# Mutating a nanobody against a fish CARD protein

The starting design was a nanobody of 118 residues, modelled with all three of its CDR loops against a mostly helical surface. Its target was caspase recruitment domain-containing protein 18-like from Percomorphaceae, possibly just one domain of the full protein.

Target sequence: MAEATLDKIRRDFVERSSKELINQLLDDLFADRILNEGEKDAILEENKSRVDKARCLLDSVKRKGNEASGKMIEHLQRRDPTLSSQLGL

Starting nanobody: QVQLQESGGGLVQAGGSLRLSCAASGTDLRFYEAGWYRQAPGKERELVAGIIGQRYAEYADSVKSRFTISRDNAKNTVYLQMNSLKPEDTAVYYCAAKSLSNLSKEYWGQGTQVTVSS

Structure prediction before any mutation:
Amino acid sequence: MAEATLDKIRRDFVERSSKELINQLLDDLFADRILNEGEKDAILEENKSRVDKARCLLDSVKRKGNEASGKMIEHLQRRDPTLSSQLGL
Amino acid sequence: QVQLQESGGGLVQAGGSLRLSCAASGTDLRFYEAGWYRQAPGKERELVAGIIGQRYAEYADSVKSRFTISRDNAKNTVYLQMNSLKPEDTAVYYCAAKSLSNLSKEYWGQGTQVTVSS
């Protein structure tokens, strides 16, 4: 269910997430070992815009499965409660 | 100590409605997939409805369009609105909370009986 939830929030997350939130989520998911250092660096270095970084982050986590997707949702809820509310989380 | 307390079950005539409530204490349900499950005598427990956040719900095909899951974060409570009830909806209904970040963490209520007479 968490993977499907990421699909449903994707457009609004990409449009509304801040640079600060994206960096926080990358650090959280690295600490969880959902992303390794190479993946985190690739998201930051291979995507020029904030919007492209947000897309790449969300899509990378979703591809890793339902557990990874659930962890991202919980990190988002804790880091940015206002955005989470706006997303329907 | 985490507790889930169901309420709102009872006896109802076919075609009627009930609203189940599940109040949580000892944890914040926002960080959980919350759900309702049911078990009829001699049957396995089955998912009825689940919800992530305020909006992201899923339903068993047998209850789709008749039941609505929702949550109230201020009351730390999850609801199941059951409309157009049928005798085959008769079961013990259980509330569950499954951690989004730790899939081995799950909590269950004691259950509430729903009986639908024809």

Numbering runs sequentially along each chain, without an antibody scheme. The structures and changes in binding described here were all computed, and none was confirmed by measurement.

In CDR1, the binder's F31 lay against the target's E74, Q77 and R78, while E33 met target M1. In CDR2, I52 covered target M1 and A2, the backbones of Q54 and R55 hydrogen-bonded to that of target G88, and Y56 nestled among target T5, K8, I9 and L87 to L89. In CDR3, L100, S101 and L103 followed the target helix carrying E67, G70, K71 and E74.

Each round mutated the template, meaning the best design so far, and was judged against it.

## Round 1: E33I/S101A

Once E33I/S101A was introduced, the nanobody became a tighter predicted binder, and the variant took over as the template. In CDR1, I33 met target M1 as the glutamate had, now offering a nonpolar partner to the methionine. In CDR3, A101 stayed against target E74 but gave up the serine's hydrogen bonds to it and its packing with K71.

Elsewhere, binder I52 reached target T5, L100 reached E74 and L103 reached N66. A closer overall fit may have outweighed the lost bonds, though neither mutation can be credited alone.

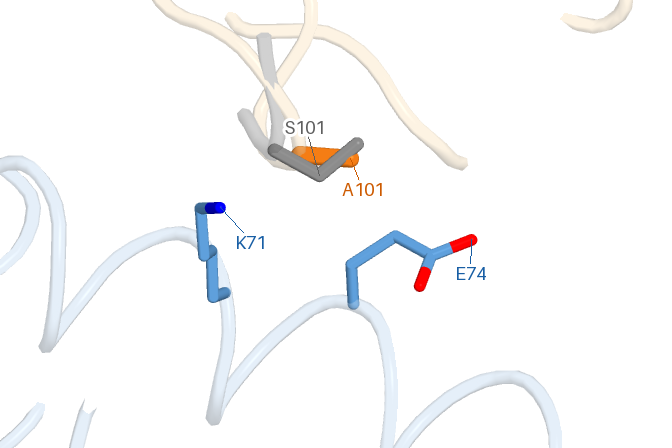
S101A beside target K71 and E74, with the old side chain in gray, the new one in orange and target residues in blue. Throughout, dashed lines are the polar contacts of just the one model drawn; the text counts only contacts that most of the models share.

## Round 2: L100F

With L100F in place, predicted binding fell sharply. The CDR3 leucine had rested on target G70 and E74 and shared a backbone hydrogen bond with K71. Phenylalanine kept only G70. Binder A101 picked up K71, but F31 and A101 both lost their packing with E74, and I33 left M1. A rigid ring probably fitted this stretch of helix less well than leucine.

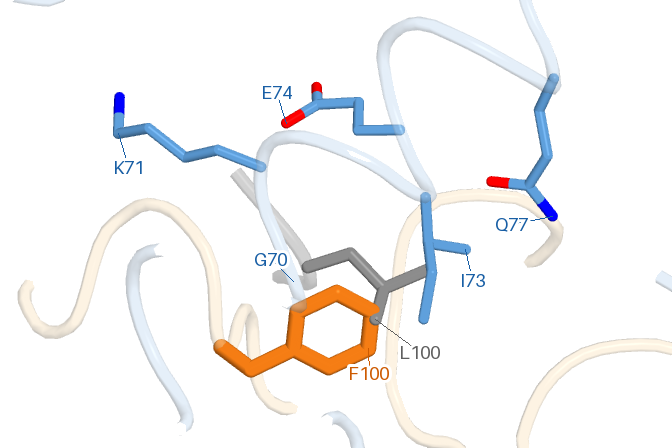
L100F with target G70, K71, I73, E74 and Q77.

## Round 3: L103M

L103M seemed to enhance predicted affinity, and it joined E33I/S101A in the template. Methionine lay against target N66 and E67 just as the CDR3 leucine had, while binder I33 lost touch with M1. Those contacts do not explain the gain, although an unbranched, flexible chain might settle more easily on these polar residues.

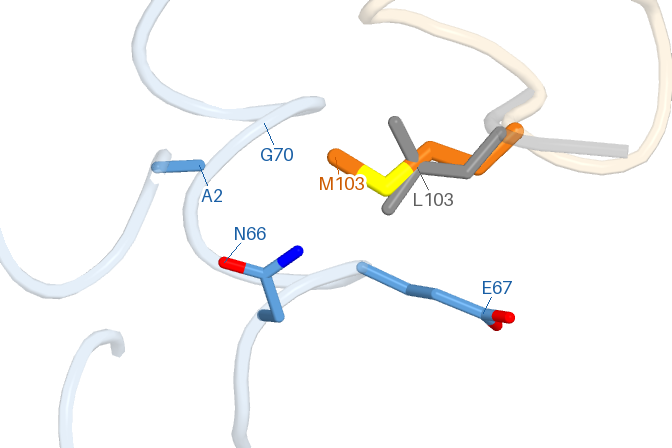
L103M with target A2, N66, E67 and G70.

## Round 4: F31I/I52L

Once F31I/I52L was introduced, the design became a much weaker binder in the prediction. The F31 ring had spanned target E74, Q77 and R78, whereas isoleucine only grazed Q77. L52 kept the target's M1, A2 and T5 and added I73. Binder I33 regained M1, and L100 lost its packing with E74. The missing ring, which could lie flat along long polar side chains, is a plausible cause, but I52L may have contributed.

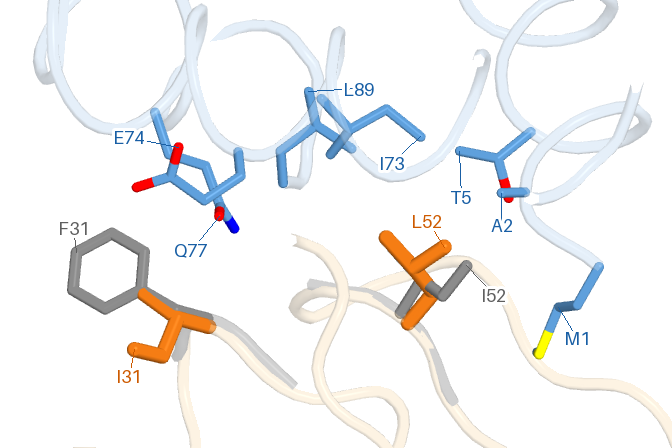
F31I/I52L with target M1, A2, T5, I73, E74, Q77 and L89.

## Round 5: G53I

With G53I in place, computed binding dropped steeply. The CDR2 glycine had only skimmed target G88 and L89, and with isoleucine there the nanobody could no longer be placed reliably. Glycine may leave room for the neighbouring backbone to reach G88, or allow a turn that other residues find difficult.

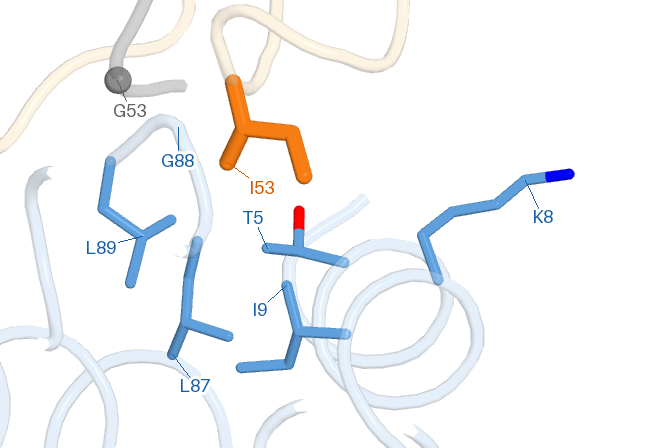
G53I with target T5, K8, I9, L87, G88 and L89.

## Round 6: F31N/R55L

F31N/R55L seemed to diminish predicted affinity. N31 hydrogen-bonded to target Q77 but lost the ring's broad contact with E74, Q77 and R78, and binder L100 again slipped off E74. L55 preserved both the arginine's packing and its backbone bond with target G88. That points tentatively to position 31, where a hydrogen bond was apparently a poor trade for aromatic surface.

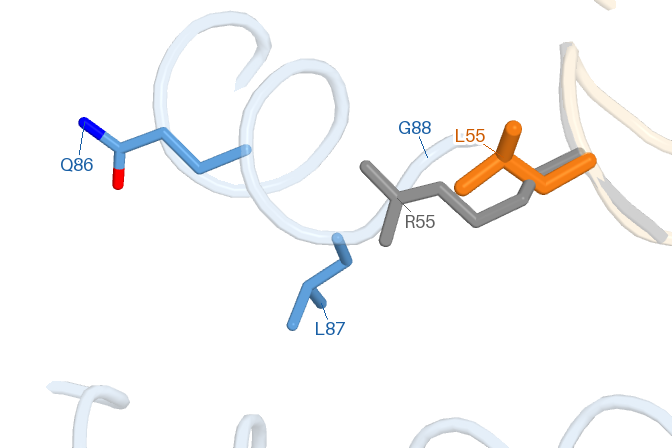
R55L with target Q86, L87 and G88.

## Round 7: Q54T/A101N

Once Q54T/A101N was introduced, the nanobody was predicted to be neither a tighter nor a weaker binder, so the template stayed. T54 retained the backbone pairing with target G88 and added a hydrogen bond to that residue's backbone. N101, like alanine, touched target E74 and bonded to K71 through its own backbone. Both positions seemed to rely largely on main-chain atoms, which the swaps preserved.

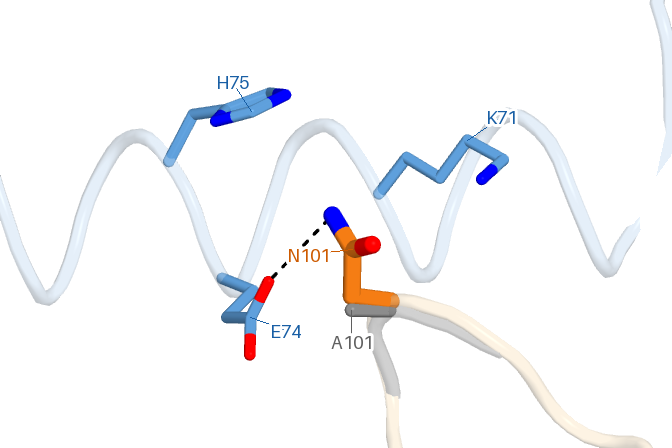
A101N with target K71, E74 and H75.

## Round 8: I52R

With I52R in place, predicted binding fell heavily. Isoleucine had sat against target M1, A2 and T5, and the arginine variant found no dependable position on the target. A long, charged side chain was probably hard to accommodate on this small, largely nonpolar patch.

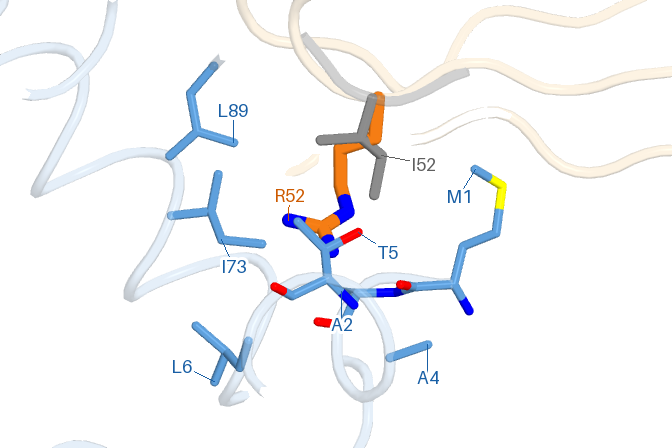
I52R laid onto the template's pose, with target M1, A2, A4, T5, L6, I73 and L89.

## Round 9: A101Q

A101Q seemed to leave predicted affinity intact, and alanine was retained. Glutamine made the same backbone bond to target K71 and the same contact with E74. Its extra length and amide found no new partner, suggesting, as asparagine had, that this position had room to spare.

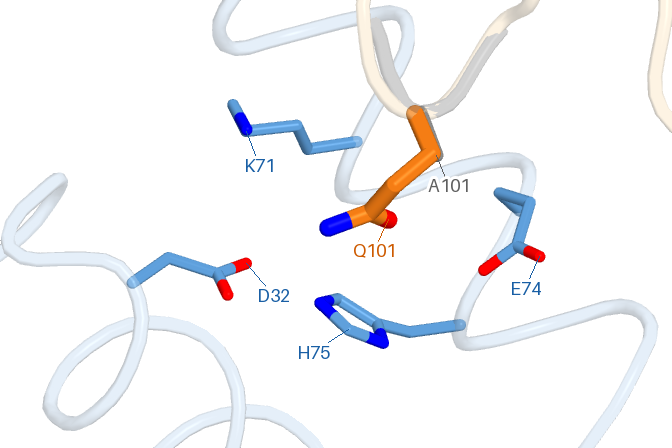
A101Q with target D32, K71, E74 and H75.

## Round 10: G50Q/I51T

Once G50Q/I51T was introduced, the design became a weaker predicted binder. Both original CDR2 residues had only brushed target M1. Q50 now leaned on it, while T51 remained marginal. Binder I52 gained target I73, but L100 lost its packing with E74. The contacts give no clear cause, though more polar residues at the base of CDR2 may have unsettled the loop.

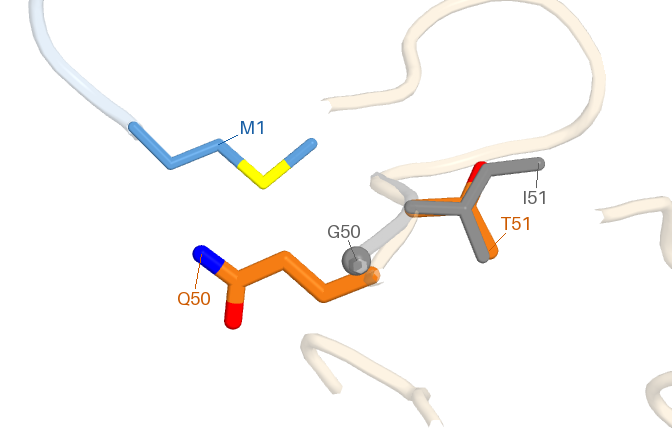
G50Q/I51T beside target M1.

## Round 11: A57L/L100G

With A57L/L100G in place, modelled binding fell a long way. A57 had been at the fringe of target M1 and K8, and leucine merely grazed M1. In CDR3, G100 lost the leucine's seat on G70 and E74 and its backbone bond with K71, keeping only faint contact with K71 and E74. Binder M103 also left N66. Removing the leucine probably loosened CDR3, although A57L was not tested separately.

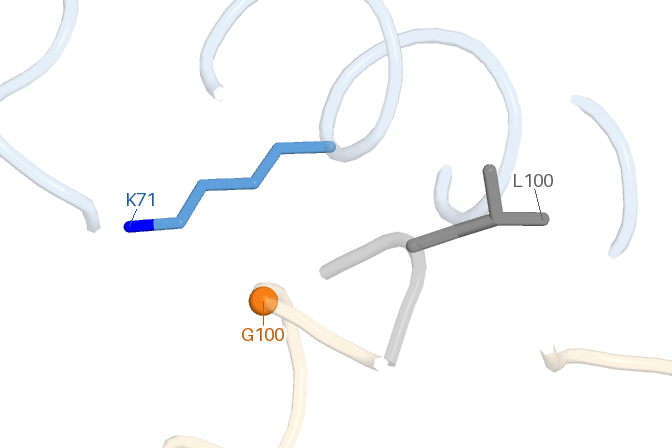
L100G beside target K71, with the template laid onto the variant's pose.

## Round 12: Y56F

Y56F seemed to leave computed affinity about where it was, and the template kept its tyrosine. Phenylalanine filled the same site among target T5, K8, I9, L87, G88 and L89, losing only the hydrogen bond to the L87 backbone. The ring therefore appeared to matter more than its hydroxyl.

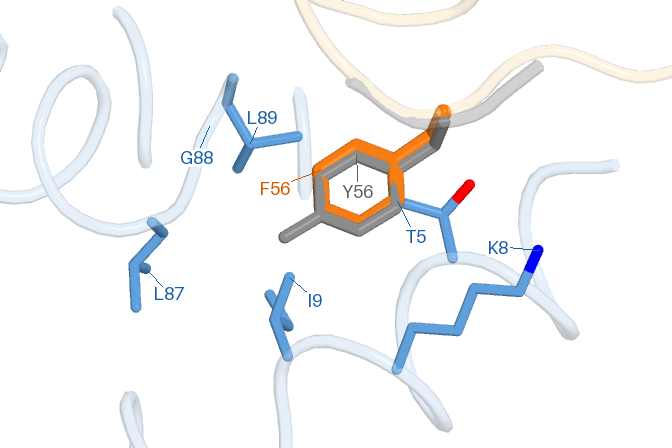
Y56F with target T5, K8, I9, L87, G88 and L89.

## Round 13: G53F/R55P

Once G53F/R55P was introduced, the nanobody became a far weaker predicted binder, with no trustworthy placement. G53 had lain just beside target G88 and L89, and R55 had joined G88 backbone to backbone. Phenylalanine added bulk where isoleucine had already fared badly, while proline restricts the backbone and has no amide hydrogen to donate. Either could have disrupted the pairing.

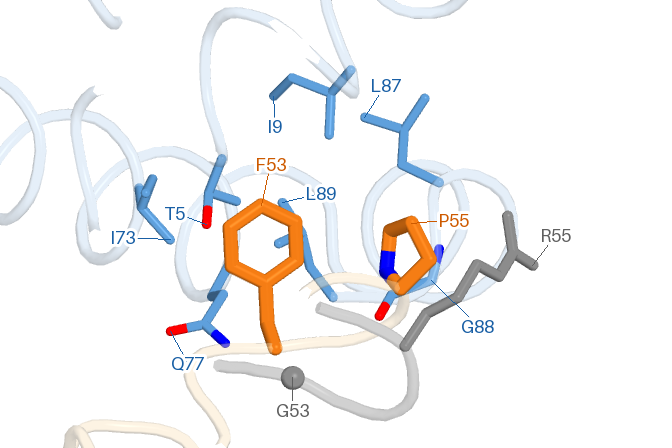
G53F/R55P laid onto the template's pose, with target T5, I9, I73, Q77, L87, G88 and L89.

## Round 14: I52L/L100H

With I52L/L100H in place, predicted binding sank well below the template's. L52 again added target I73 to its contacts. H100 kept G70 and E74, reached I73, and hydrogen-bonded to Q77 and the G70 backbone, but lost the leucine's backbone bond with K71. Binder I33 and A101 gained M1 and K71 respectively, while M103 came away from both N66 and E67.

The new bonds may have come at the price of shifting CDR3 along the helix. Since I52L appeared in both this and an earlier large loss, it also remains suspect.

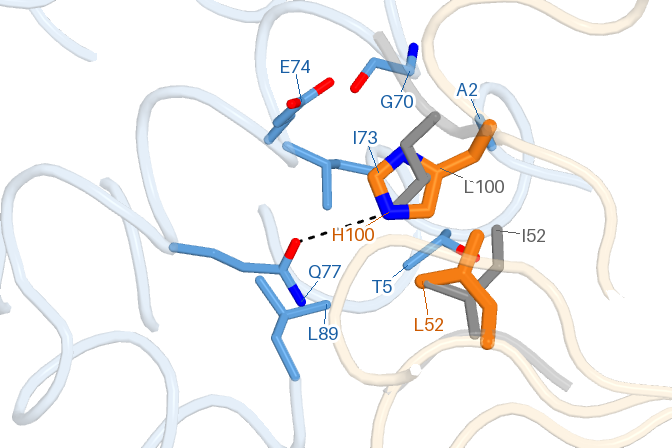
I52L/L100H with target A2, T5, G70, I73, E74, Q77 and L89.

## Round 15: G53M

G53M seemed to diminish predicted affinity severely. Where glycine had tucked in near target G88 and L89, methionine left the binding arrangement unresolved. A flexible chain thus fared as poorly as a branched one, supporting the idea that this turn needs glycine's small size or backbone freedom.

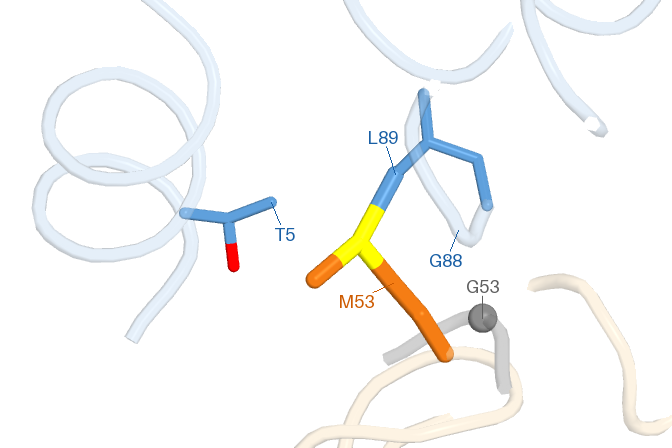
G53M with target T5, G88 and L89.

## Round 16: Y56D/E58D

Once Y56D/E58D was introduced, the design became a much weaker predicted binder and could not be positioned with any certainty. Y56 had bridged the target's first helix and its L87 to L89 segment, and E58 had touched M1. Replacing the ring with a short, charged group beside I9 and the leucines was the likelier cause, though shortening E58 may have added to it.

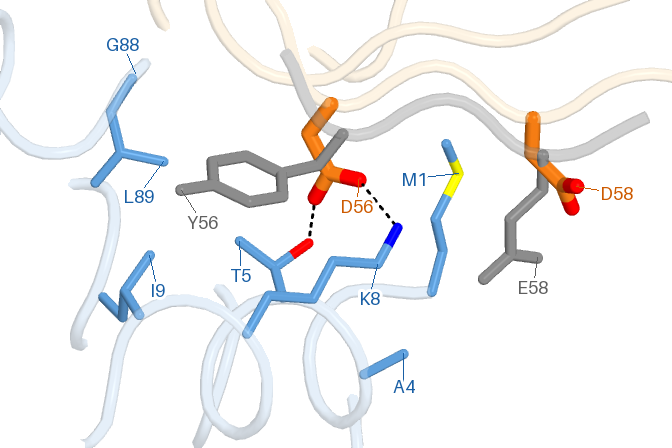
Y56D/E58D with target M1, A4, T5, K8, I9, G88 and L89.

## The resulting design

The best design was the round 3 template, carrying E33I/S101A/L103M. It was predicted to bind far better than the start, with a confidently modelled interface.

Final nanobody: QVQLQESGGGLVQAGGSLRLSCAASGTDLRFYIAGWYRQAPGKERELVAGIIGQRYAEYADSVKSRFTISRDNAKNTVYLQMNSLKPEDTAVYYCAAKSLANMSKEYWGQGTQVTVSS

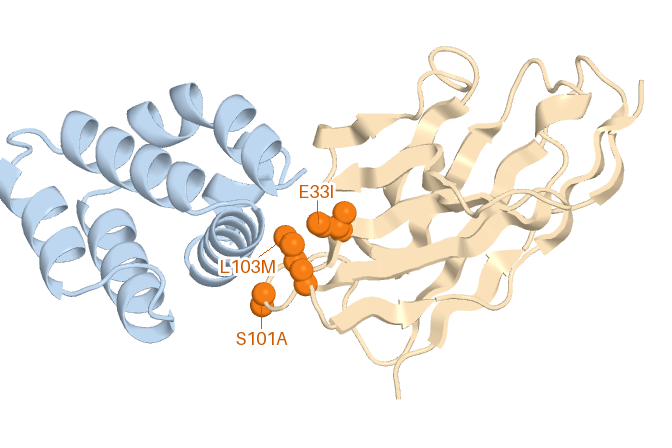
The whole final complex, with the target in pale blue, the binder in pale orange and the side chains that differ from the start as orange spheres.

## What this target wants from a binder

The predictions favor a CDR2 that pairs its backbone with target G88 through positions 54 and 55, with glycine at 53. Position 56 should carry an aromatic ring, tyrosine or phenylalanine, between the target's first helix and its C-terminal end. Isoleucine at 52 suits the patch formed by target M1, A2 and T5.

Along the helix from target N66 to R78, they favor phenylalanine at binder position 31, leucine at 100 and methionine at 103. Position 101 accepted alanine or glutamine, and asparagine alongside Q54T. Isoleucine at 33 arrived with a predicted gain, but was never isolated and had no notable contact in the final model.

The models argue against bulk at 53, arginine at 52, and a ring or glycine at 100. Losing the ring at 31 or 56, adding proline at 55 and making 50 and 51 more polar also look risky, though these were only tried in pairs. New hydrogen bonds never brought a predicted gain here, so preserving the close fit of the loops looks the better priority.